# Mutating a minibinder against an archaeal lipoate–protein ligase

The target, an archaeal lipoate–protein ligase or one domain of it: MGPRIRRAERKVPGGKLVQMTVDHDGAIRLTGDFFLHPEDELADLESFLSSLPRAGRDETVTLVREYVQSSGVTMIGLRPEDLADLLAEVRP

The starting binder, a 72-residue miniprotein: SVHLSKAQMQAIFARVIELIYEEGLSEEEAFEELVRLIEEEAGVPPTEEEKEDYRIDFDMMWEQVMAQLARQ

Predicted starting complex, target first:
């Protein structure tokens, strides 16, 4: 009986709460007190995170940062480092 | 004190980002514009403590926008 959904939360700088879940198929969902610009880019970001290989923190931060730069999405209240730490927690 | 919804703050940050791209605002000009838009929407000026909180989110945004511009 393994976990069906794994969940992690972080308080990011500014005290805001961000939550990540991963289901049994590996699909990542993000919720919390952050914004995206453009705001309709959340699903693509979640798909990108779902596709990331397990890696060290620094490599994961680099991959997320590169995605953000190339896609042109801006995360307000959230940093690539925060996503890397959440990923490590939901996929130990 | 300031009381704005998530949707109002989303729109304000989106507007500041647009202005940075369109007008080439400096970091301080962009933060001043953020504060101005917040005050306009809320009807009251943010306190210094509230500005410090908004600065945290602003700094995250600014770093990403600058990295995006550097790729162009």
């Amino acid at each position: 009986m393994g976990p069906r959904i794994r969940r992690a939360e972080r308080k990011v700088p500014g005290g805001k709460l961000v939550q990540m879940t991963v289901d049994h198929d590996g699909a990542i969902r993000l919720t919390g007190d952050f914004f995206l610009h453009p705001e309709d880019e959340l699903a693509d970001l979640e798909s990108f995170l779902s596709s990331l290989p397990r890696a060290g923190r620094d490599e994961t931060v680099t991959l997320v940062r590169e995605y953000v730069q190339s896609s042109g999405v801006t995360m307000i209240g959230l940093r690539p480092e925060d996503l890397a730490d959440l990923l490590a927690e939901v996929r130990p | 004190s300031v009381h704005l919804s998530k949707a109002q703050m989303q729109a304000i940050f989106a507007r500041v980002i647009e202005l940075i791209y369109e007008e080439g605002l400096s970091e301080e000009e962009a933060f001043e514009e953020l504060v101005r838009l917040i005050e306009e929407e809320a009807g009251v000026p943010p306190t210094e403590e509230e500005k410090e909180d908004y600065r945290i989110d602003f700094d995250m945004m600014w770093e990403q926008v600058m990295a995006q511009l550097a790729r162009q």

The site centres on two target strands, one carrying Phe35 and His37, the other Thr74 to Ile76, with neighbouring loops and a helix. The binder's first helix lies mainly against the Phe35 strand, and its third runs along the Ile76 strand.

All complexes here are computer models, and every binding outcome is predicted from them, not measured. Each round mutates the incumbent, the best binder so far, and is compared with it.

## Ser1→Pro

What does proline do at the binder's first position?

Ser1 sits in a loop without steady target contact. With proline, predicted binding is about the same, and the starting design remains the incumbent. Pro1 also stays clear of the target, which probably explains the indifference.

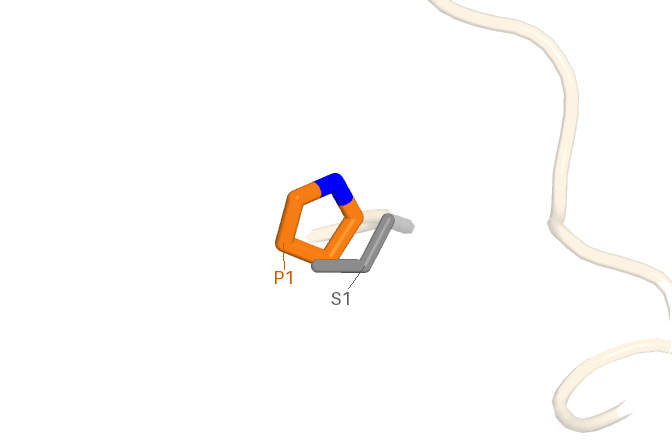
Ser1→Pro, with no target residue near enough to draw; close-ups show old side chains in gray, new ones in orange and target residues in blue. The close-ups each come from a single predicted structure, whose polar contacts are dashed; the description keeps to bonds found in a majority of the models.

## Glu41→Val + Asp57→Gln

What happens when the binder gives up two negative charges?

Glu41, in helix 2, has no lasting target contact. Asp57, in helix 3, forms a salt bridge with target Lys16 and rests against Ile76. The double mutant is a better predicted binder and becomes the incumbent.

Val41 stays off the interface, while Gln57 keeps the Ile76 contact without the bridge. The contacts do not explain the gain, and neither mutation can be credited separately.

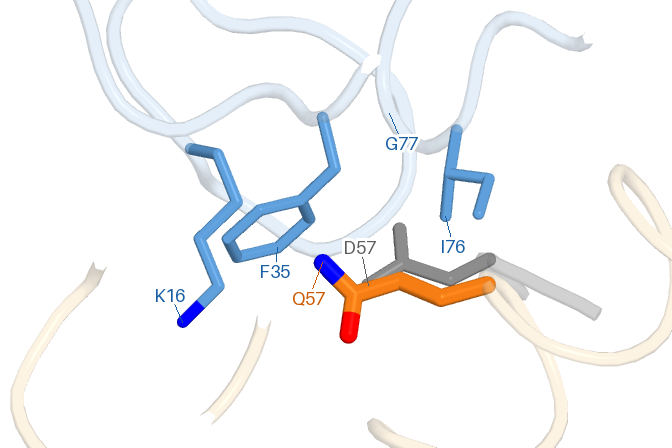
Asp57→Gln beside target Lys16, Phe35, Ile76 and Gly77.

## Phe13→Tyr + Gln68→Asp

How do an added hydroxyl and an added acid fare together?

Phe13, in helix 1, lies against target Phe35 and Ile76. Gln68, late in helix 3, meets target Gly72. The pair is predicted to impair binding and is dropped.

Tyr13 keeps both hydrophobic partners, but the shorter Asp68 only grazes target Gly72 and Thr74. That looser fit may be the cost, though the two mutations are not separated.

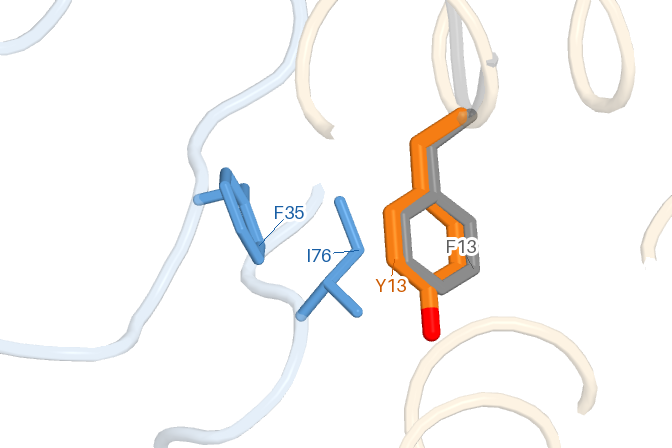
Phe13→Tyr with target Phe35 and Ile76.

## Lys6→Arg + Ile17→Val

What follows from two conservative swaps in helix 1?

Lys6 hydrogen-bonds to the target backbone at Gly32 and Phe34 and leans on Phe35. Ile17 touches target His37 and Thr74. Predicted affinity is lower, so the incumbent stays.

Arg6 reproduces the lysine's contacts. Val17, one carbon smaller, loses Thr74, and several helix 3 contacts also lapse. Thinner packing is a plausible cause, but arginine may contribute.

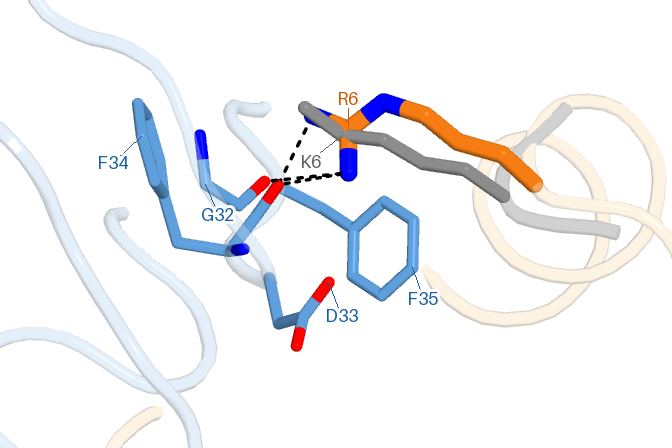
Lys6→Arg near target Gly32, Asp33, Phe34 and Phe35.

## Phe13→Leu + Gln68→Leu

How does leucine serve in place of a ring and an amide?

Phe13 spans target Phe35 and Ile76, and Gln68 adjoins target Gly72. This variant is far less likely to bind, by the model, and is set aside.

Both leucines keep those partners, but binder Gln57 and Met61 lose target Ile76 and Thr74, respectively. Leucine may fill the ring's space poorly, or position 68 may need a polar tip.

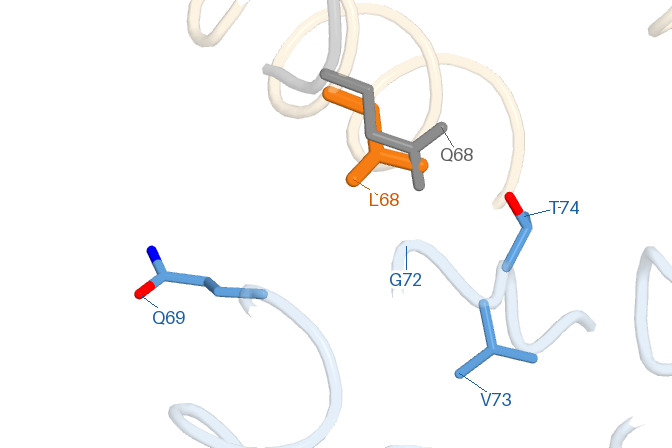
Gln68→Leu beside target Gln69, Gly72, Val73 and Thr74.

## Met60→Leu + Val65→Tyr

What comes of reshaping two hydrophobic residues in helix 3?

Met60 lies along target Gly77, Leu78 and Arg79, while Val65 just brushes target Thr74. The result is a poorer predicted binder and is not kept.

Leu60 loses Leu78, and Tyr65 gains no firmer hold despite its size. Backbone hydrogen bonds appear elsewhere, yet evidently do not compensate. Leucine's shorter reach may be responsible.

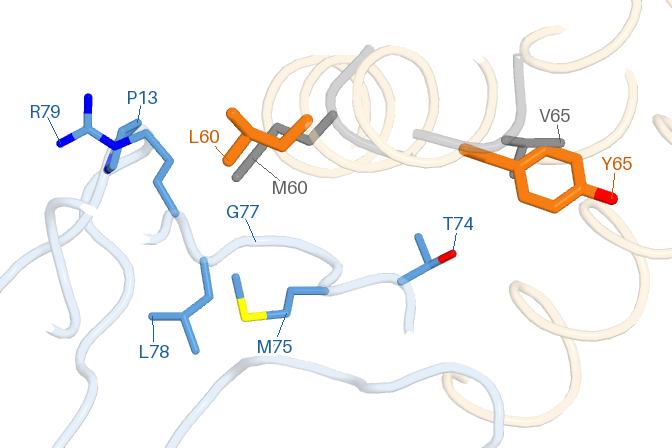
Met60→Leu + Val65→Tyr among target Pro13, Thr74, Met75, Gly77, Leu78 and Arg79.

## Phe13→Ala + Gln57→Met

What if one neighbour of target Ile76 shrinks while another turns hydrophobic?

Phe13 and Gln57 both touch target Ile76, and Phe13 also meets Phe35. The combination is predicted to be harmful, leaving the incumbent in place.

Ala13 and Met57 retain those partners, although binder Met61 loses Ile76. A methyl group buries much less surface than a ring, which probably matters, but methionine's share is unknown.

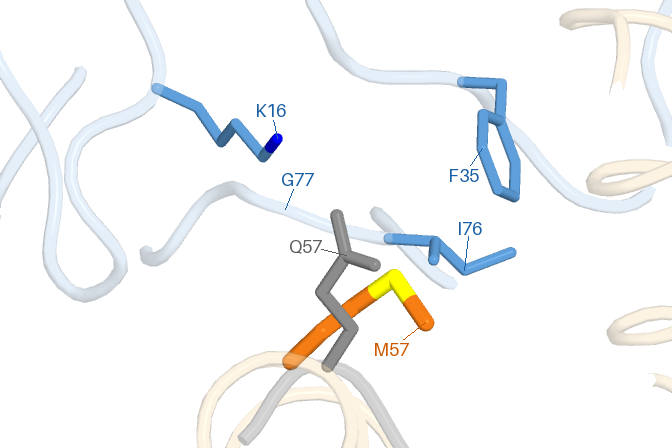
Gln57→Met with target Lys16, Phe35, Ile76 and Gly77.

## Met60→Trp

How does the largest side chain behave at position 60?

Met60 contacts the target stretch from Gly77 to Arg79. Tryptophan is predicted to improve binding, and this design takes over as incumbent.

Trp60 nestles against target Met75, Arg79 and Pro80 and hydrogen-bonds to the backbone at Met75 and Leu78. Binder Glu63 also gains a salt bridge with target Arg65. The indole probably suits this spot by combining a broad packing face with a hydrogen-bond donor.

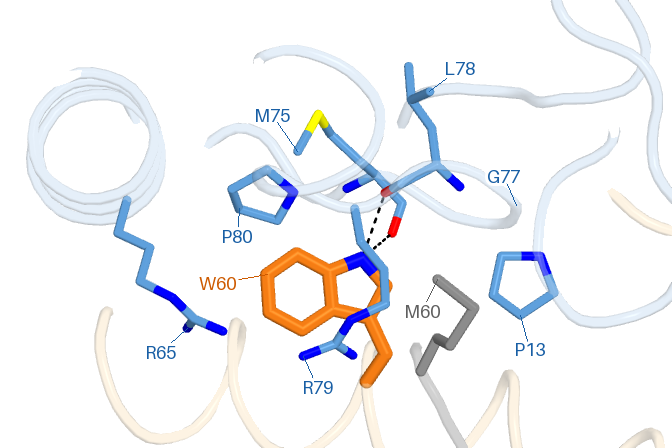
Met60→Trp among target Arg65, Met75, Gly77, Leu78, Arg79 and Pro80.

## Gln10→Leu

What is the effect of a nonpolar residue at position 10?

Gln10, in helix 1, touches target Phe35 and Glu39 and hydrogen-bonds to the Leu36 backbone. Predicted affinity is much lower with leucine, so glutamine stays.

Leu10 keeps both packing partners but cannot make the hydrogen bond. It likely covers a polar strand edge without satisfying it.

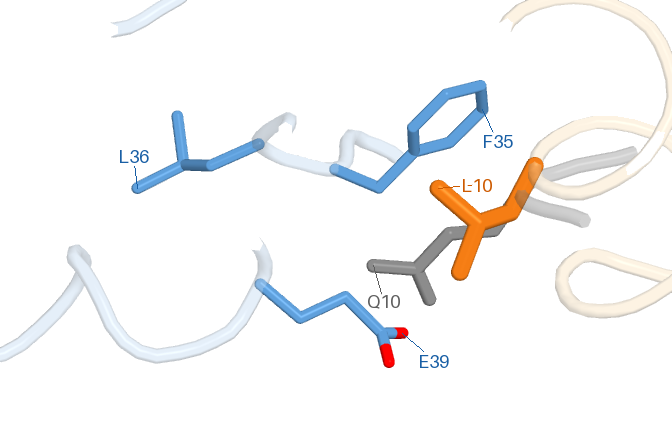
Gln10→Leu beside target Phe35, Leu36 and Glu39.

## Phe13→Tyr + Gln57→Asp

How do tyrosine at 13 and aspartate at 57 combine?

Phe13 still rests on target Phe35 and Ile76, while Gln57 now hydrogen-bonds to the target's Gly77 backbone. By the model, the variant is more likely to bind, and both mutations are carried forward.

Tyr13 keeps the ring contacts. Asp57 touches Ile76 without restoring the Lys16 salt bridge, and binder Met61 regains Ile76. Closer packing there may help, though neither mutation is isolated. Tyrosine's earlier setback may therefore have come from Asp68 or the different background.

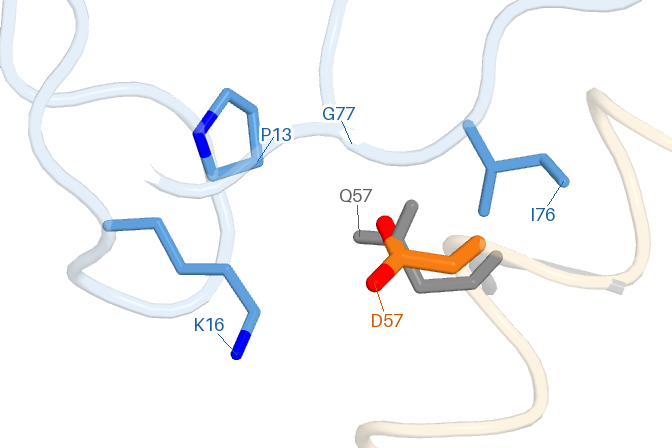
Gln57→Asp near target Pro13, Lys16, Ile76 and Gly77.

## Gln10→Asp

What does a short acid do at position 10?

Gln10 bonds to the target's Leu36 backbone, next to Phe35 and Glu39. Aspartate makes a poorer predicted binder and is discarded.

Asp10 loses that bond and brings its negative charge close to Glu39. Binder Lys6 and Met9 also slip off Phe35. Repulsion probably adds to the cost of the missing bond.

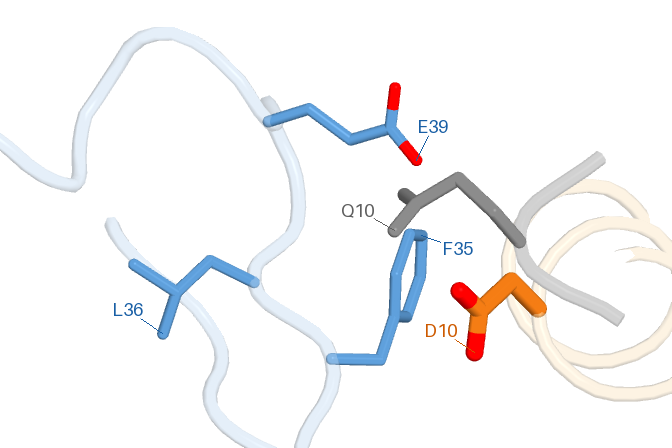
Gln10→Asp with target Phe35, Leu36 and Glu39.

## Gln10→Asn

How much does the length of this amide matter?

Gln10 reaches past target Phe35 to the Leu36 backbone. Shortening it by one carbon is predicted to impair binding, and the incumbent holds.

Asn10 still touches Phe35 but hydrogen-bonds to Glu39 instead. This suggests that the amide needs enough reach to meet the backbone.

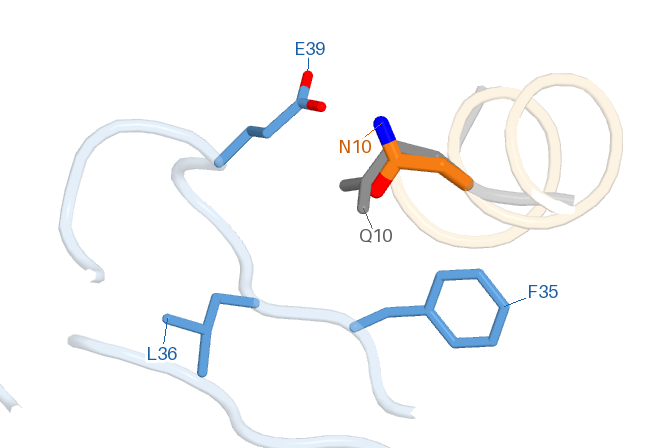
Gln10→Asn next to target Phe35, Leu36 and Glu39.

## Gln10→Tyr + Gln68→Thr

What happens when hydroxyl-bearing residues replace two glutamines?

Gln10 bonds to target Leu36. Gln68 now bonds to the target backbone at Val68 and Val73 and touches Gly72. The model rates this variant less likely to bind, and it is dropped.

Tyr10 adds packing and a hydrogen bond with target His37 but loses Leu36, while Thr68 merely skims Gly72. The new contact apparently cannot repay the backbone bonds lost at both positions.

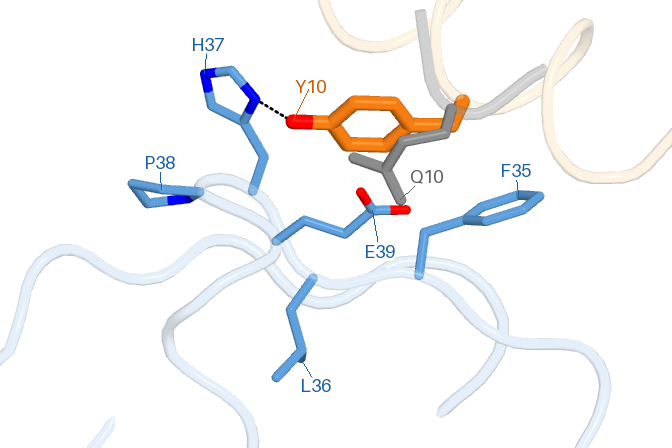
Gln10→Tyr among target Phe35, Leu36, His37, Pro38 and Glu39.

## Gln10→Phe + Arg71→Thr

How does a ring at 10 fare with a smaller residue at 71?

Gln10 holds the target's Leu36 backbone. Arg71, near the binder's end, bonds to the target's Gln69 backbone and lies against Gln69 and Ser70. Predicted affinity drops sharply, and neither mutation is kept.

Phe10 touches Phe35 and Glu39 without a hydrogen bond, and Thr71 loses only Ser70. The resemblance to Leu10 points toward position 10, without clearing threonine.

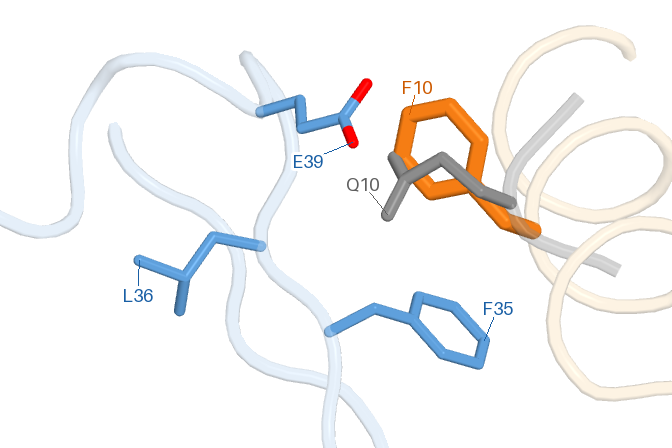
Gln10→Phe beside target Phe35, Leu36 and Glu39.

## Asp57→Glu

What does one extra carbon do to the acid at 57?

Asp57 sits against target Ile76. Glutamate is predicted to be harmful, so aspartate remains.

Glu57 has the same charge and the same partner, and the contacts leave the loss unexplained.

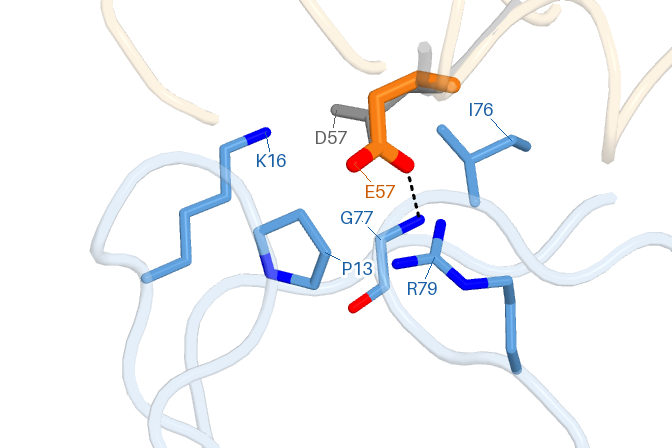
Asp57→Glu near target Pro13, Lys16, Ile76, Gly77 and Arg79.

## Lys6→Glu + Tyr13→Thr

What follows from reversing one charge and removing one ring?

Lys6 bonds to the target backbone at Gly32 and Phe34 and touches Phe35. Tyr13 covers target Phe35 and Ile76. This is a far poorer predicted binder, and the incumbent is unchanged.

Glu6 loses all the lysine's contacts and approaches the like-charged target Asp33. Thr13 keeps its partners, but binder Met9 loses Phe35 and Gln10 loses Leu36 and Glu39. Charge reversal plausibly loosens helix 1, perhaps compounded by the missing ring.

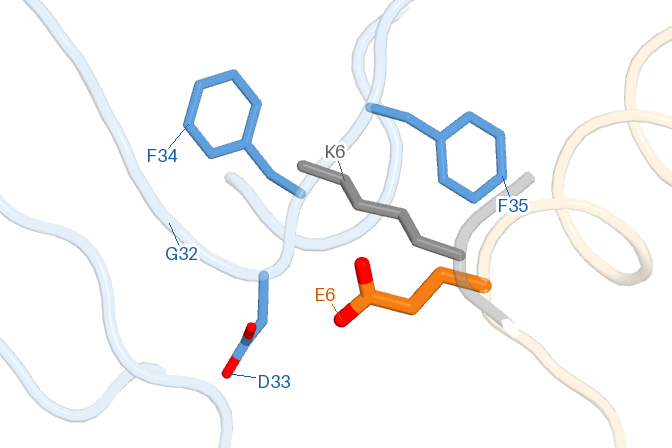
Lys6→Glu with target Gly32, Asp33, Phe34 and Phe35.

## Gln10→His + Ala14→Gly

How do a polar ring and a glycine behave in helix 1?

Gln10 supplies the bond to target Leu36, and Ala14 has only marginal contact with target His37. Predicted affinity is lower, so the pair is dropped.

His10 preserves glutamine's contacts, including the backbone bond, and Gly14 remains marginal. Glycine may destabilize the helix, or histidine may fit less well; the contacts cannot decide.

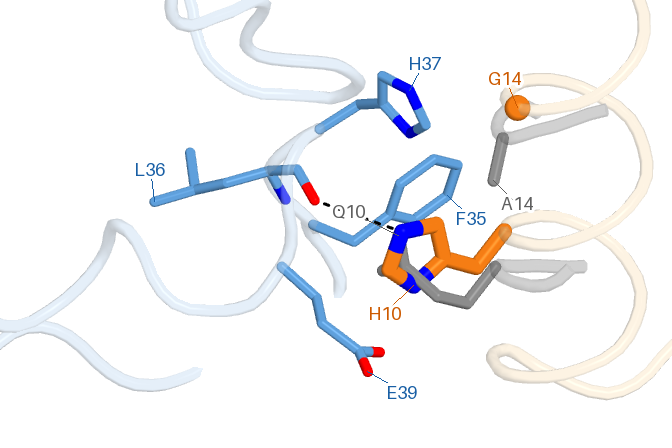
Gln10→His + Ala14→Gly beside target Phe35, Leu36, His37 and Glu39.

## Tyr13→Arg

What does a positive charge do at position 13?

Tyr13 lies on target Phe35 and Ile76. Arginine is predicted to impair binding severely and is not adopted.

The model cannot place this binder reliably, so no new contacts can be described. A charged group probably suits this hydrophobic patch poorly.

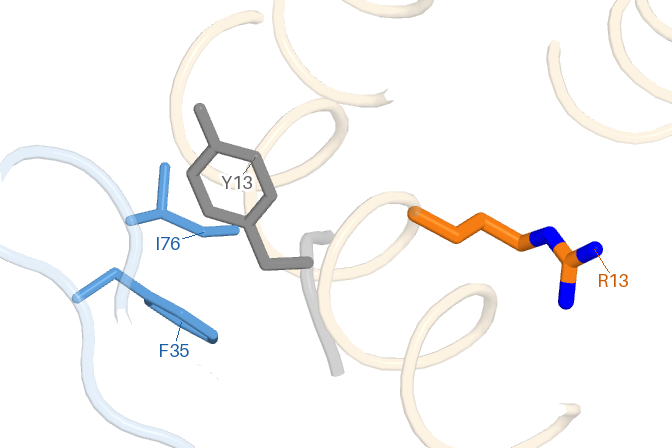
Tyr13→Arg with target Phe35 and Ile76.

## The final design and what the target favors

The best design overall is the incumbent produced by Phe13→Tyr + Gln57→Asp: SVHLSKAQMQAIYARVIELIYEEGLSEEEAFEELVRLIEEVAGVPPTEEEKEDYRIDFDWMWEQVMAQLARQ

It differs from the start by Phe13→Tyr + Glu41→Val + Met60→Trp, with position 57 back at aspartate. It is a far better predicted binder than the starting design, and its interface is modeled with confidence.

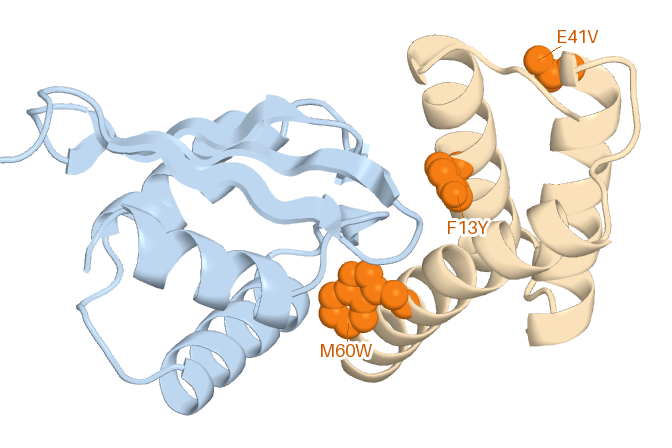
The final complex, with the target pale blue, the binder pale orange and side chains that differ from the start as orange spheres.

In helix 1, the predictions favor lysine at 6 and glutamine at 10 to hydrogen-bond with the target backbone around Phe35. They favor an aromatic ring at 13 over target Phe35 and Ile76 and, less certainly, isoleucine at 17 to reach Thr74.

In helix 3, the clearest predicted gain is tryptophan at 60, which both packs and hydrogen-bonds along target Met75 to Pro80. Aspartate is preferred to glutamate at 57. Binder Met61, Glu63, Gln64, Gln68 and Arg71 complete the interface, though none was tested alone.

The predictions argue against nonpolar or shortened residues at 10, arginine and probably small residues at 13, and acids facing target Asp33 or Glu39. Overall, they favor covering the target's hydrophobic patch while giving its exposed backbone hydrogen-bond partners of the right reach.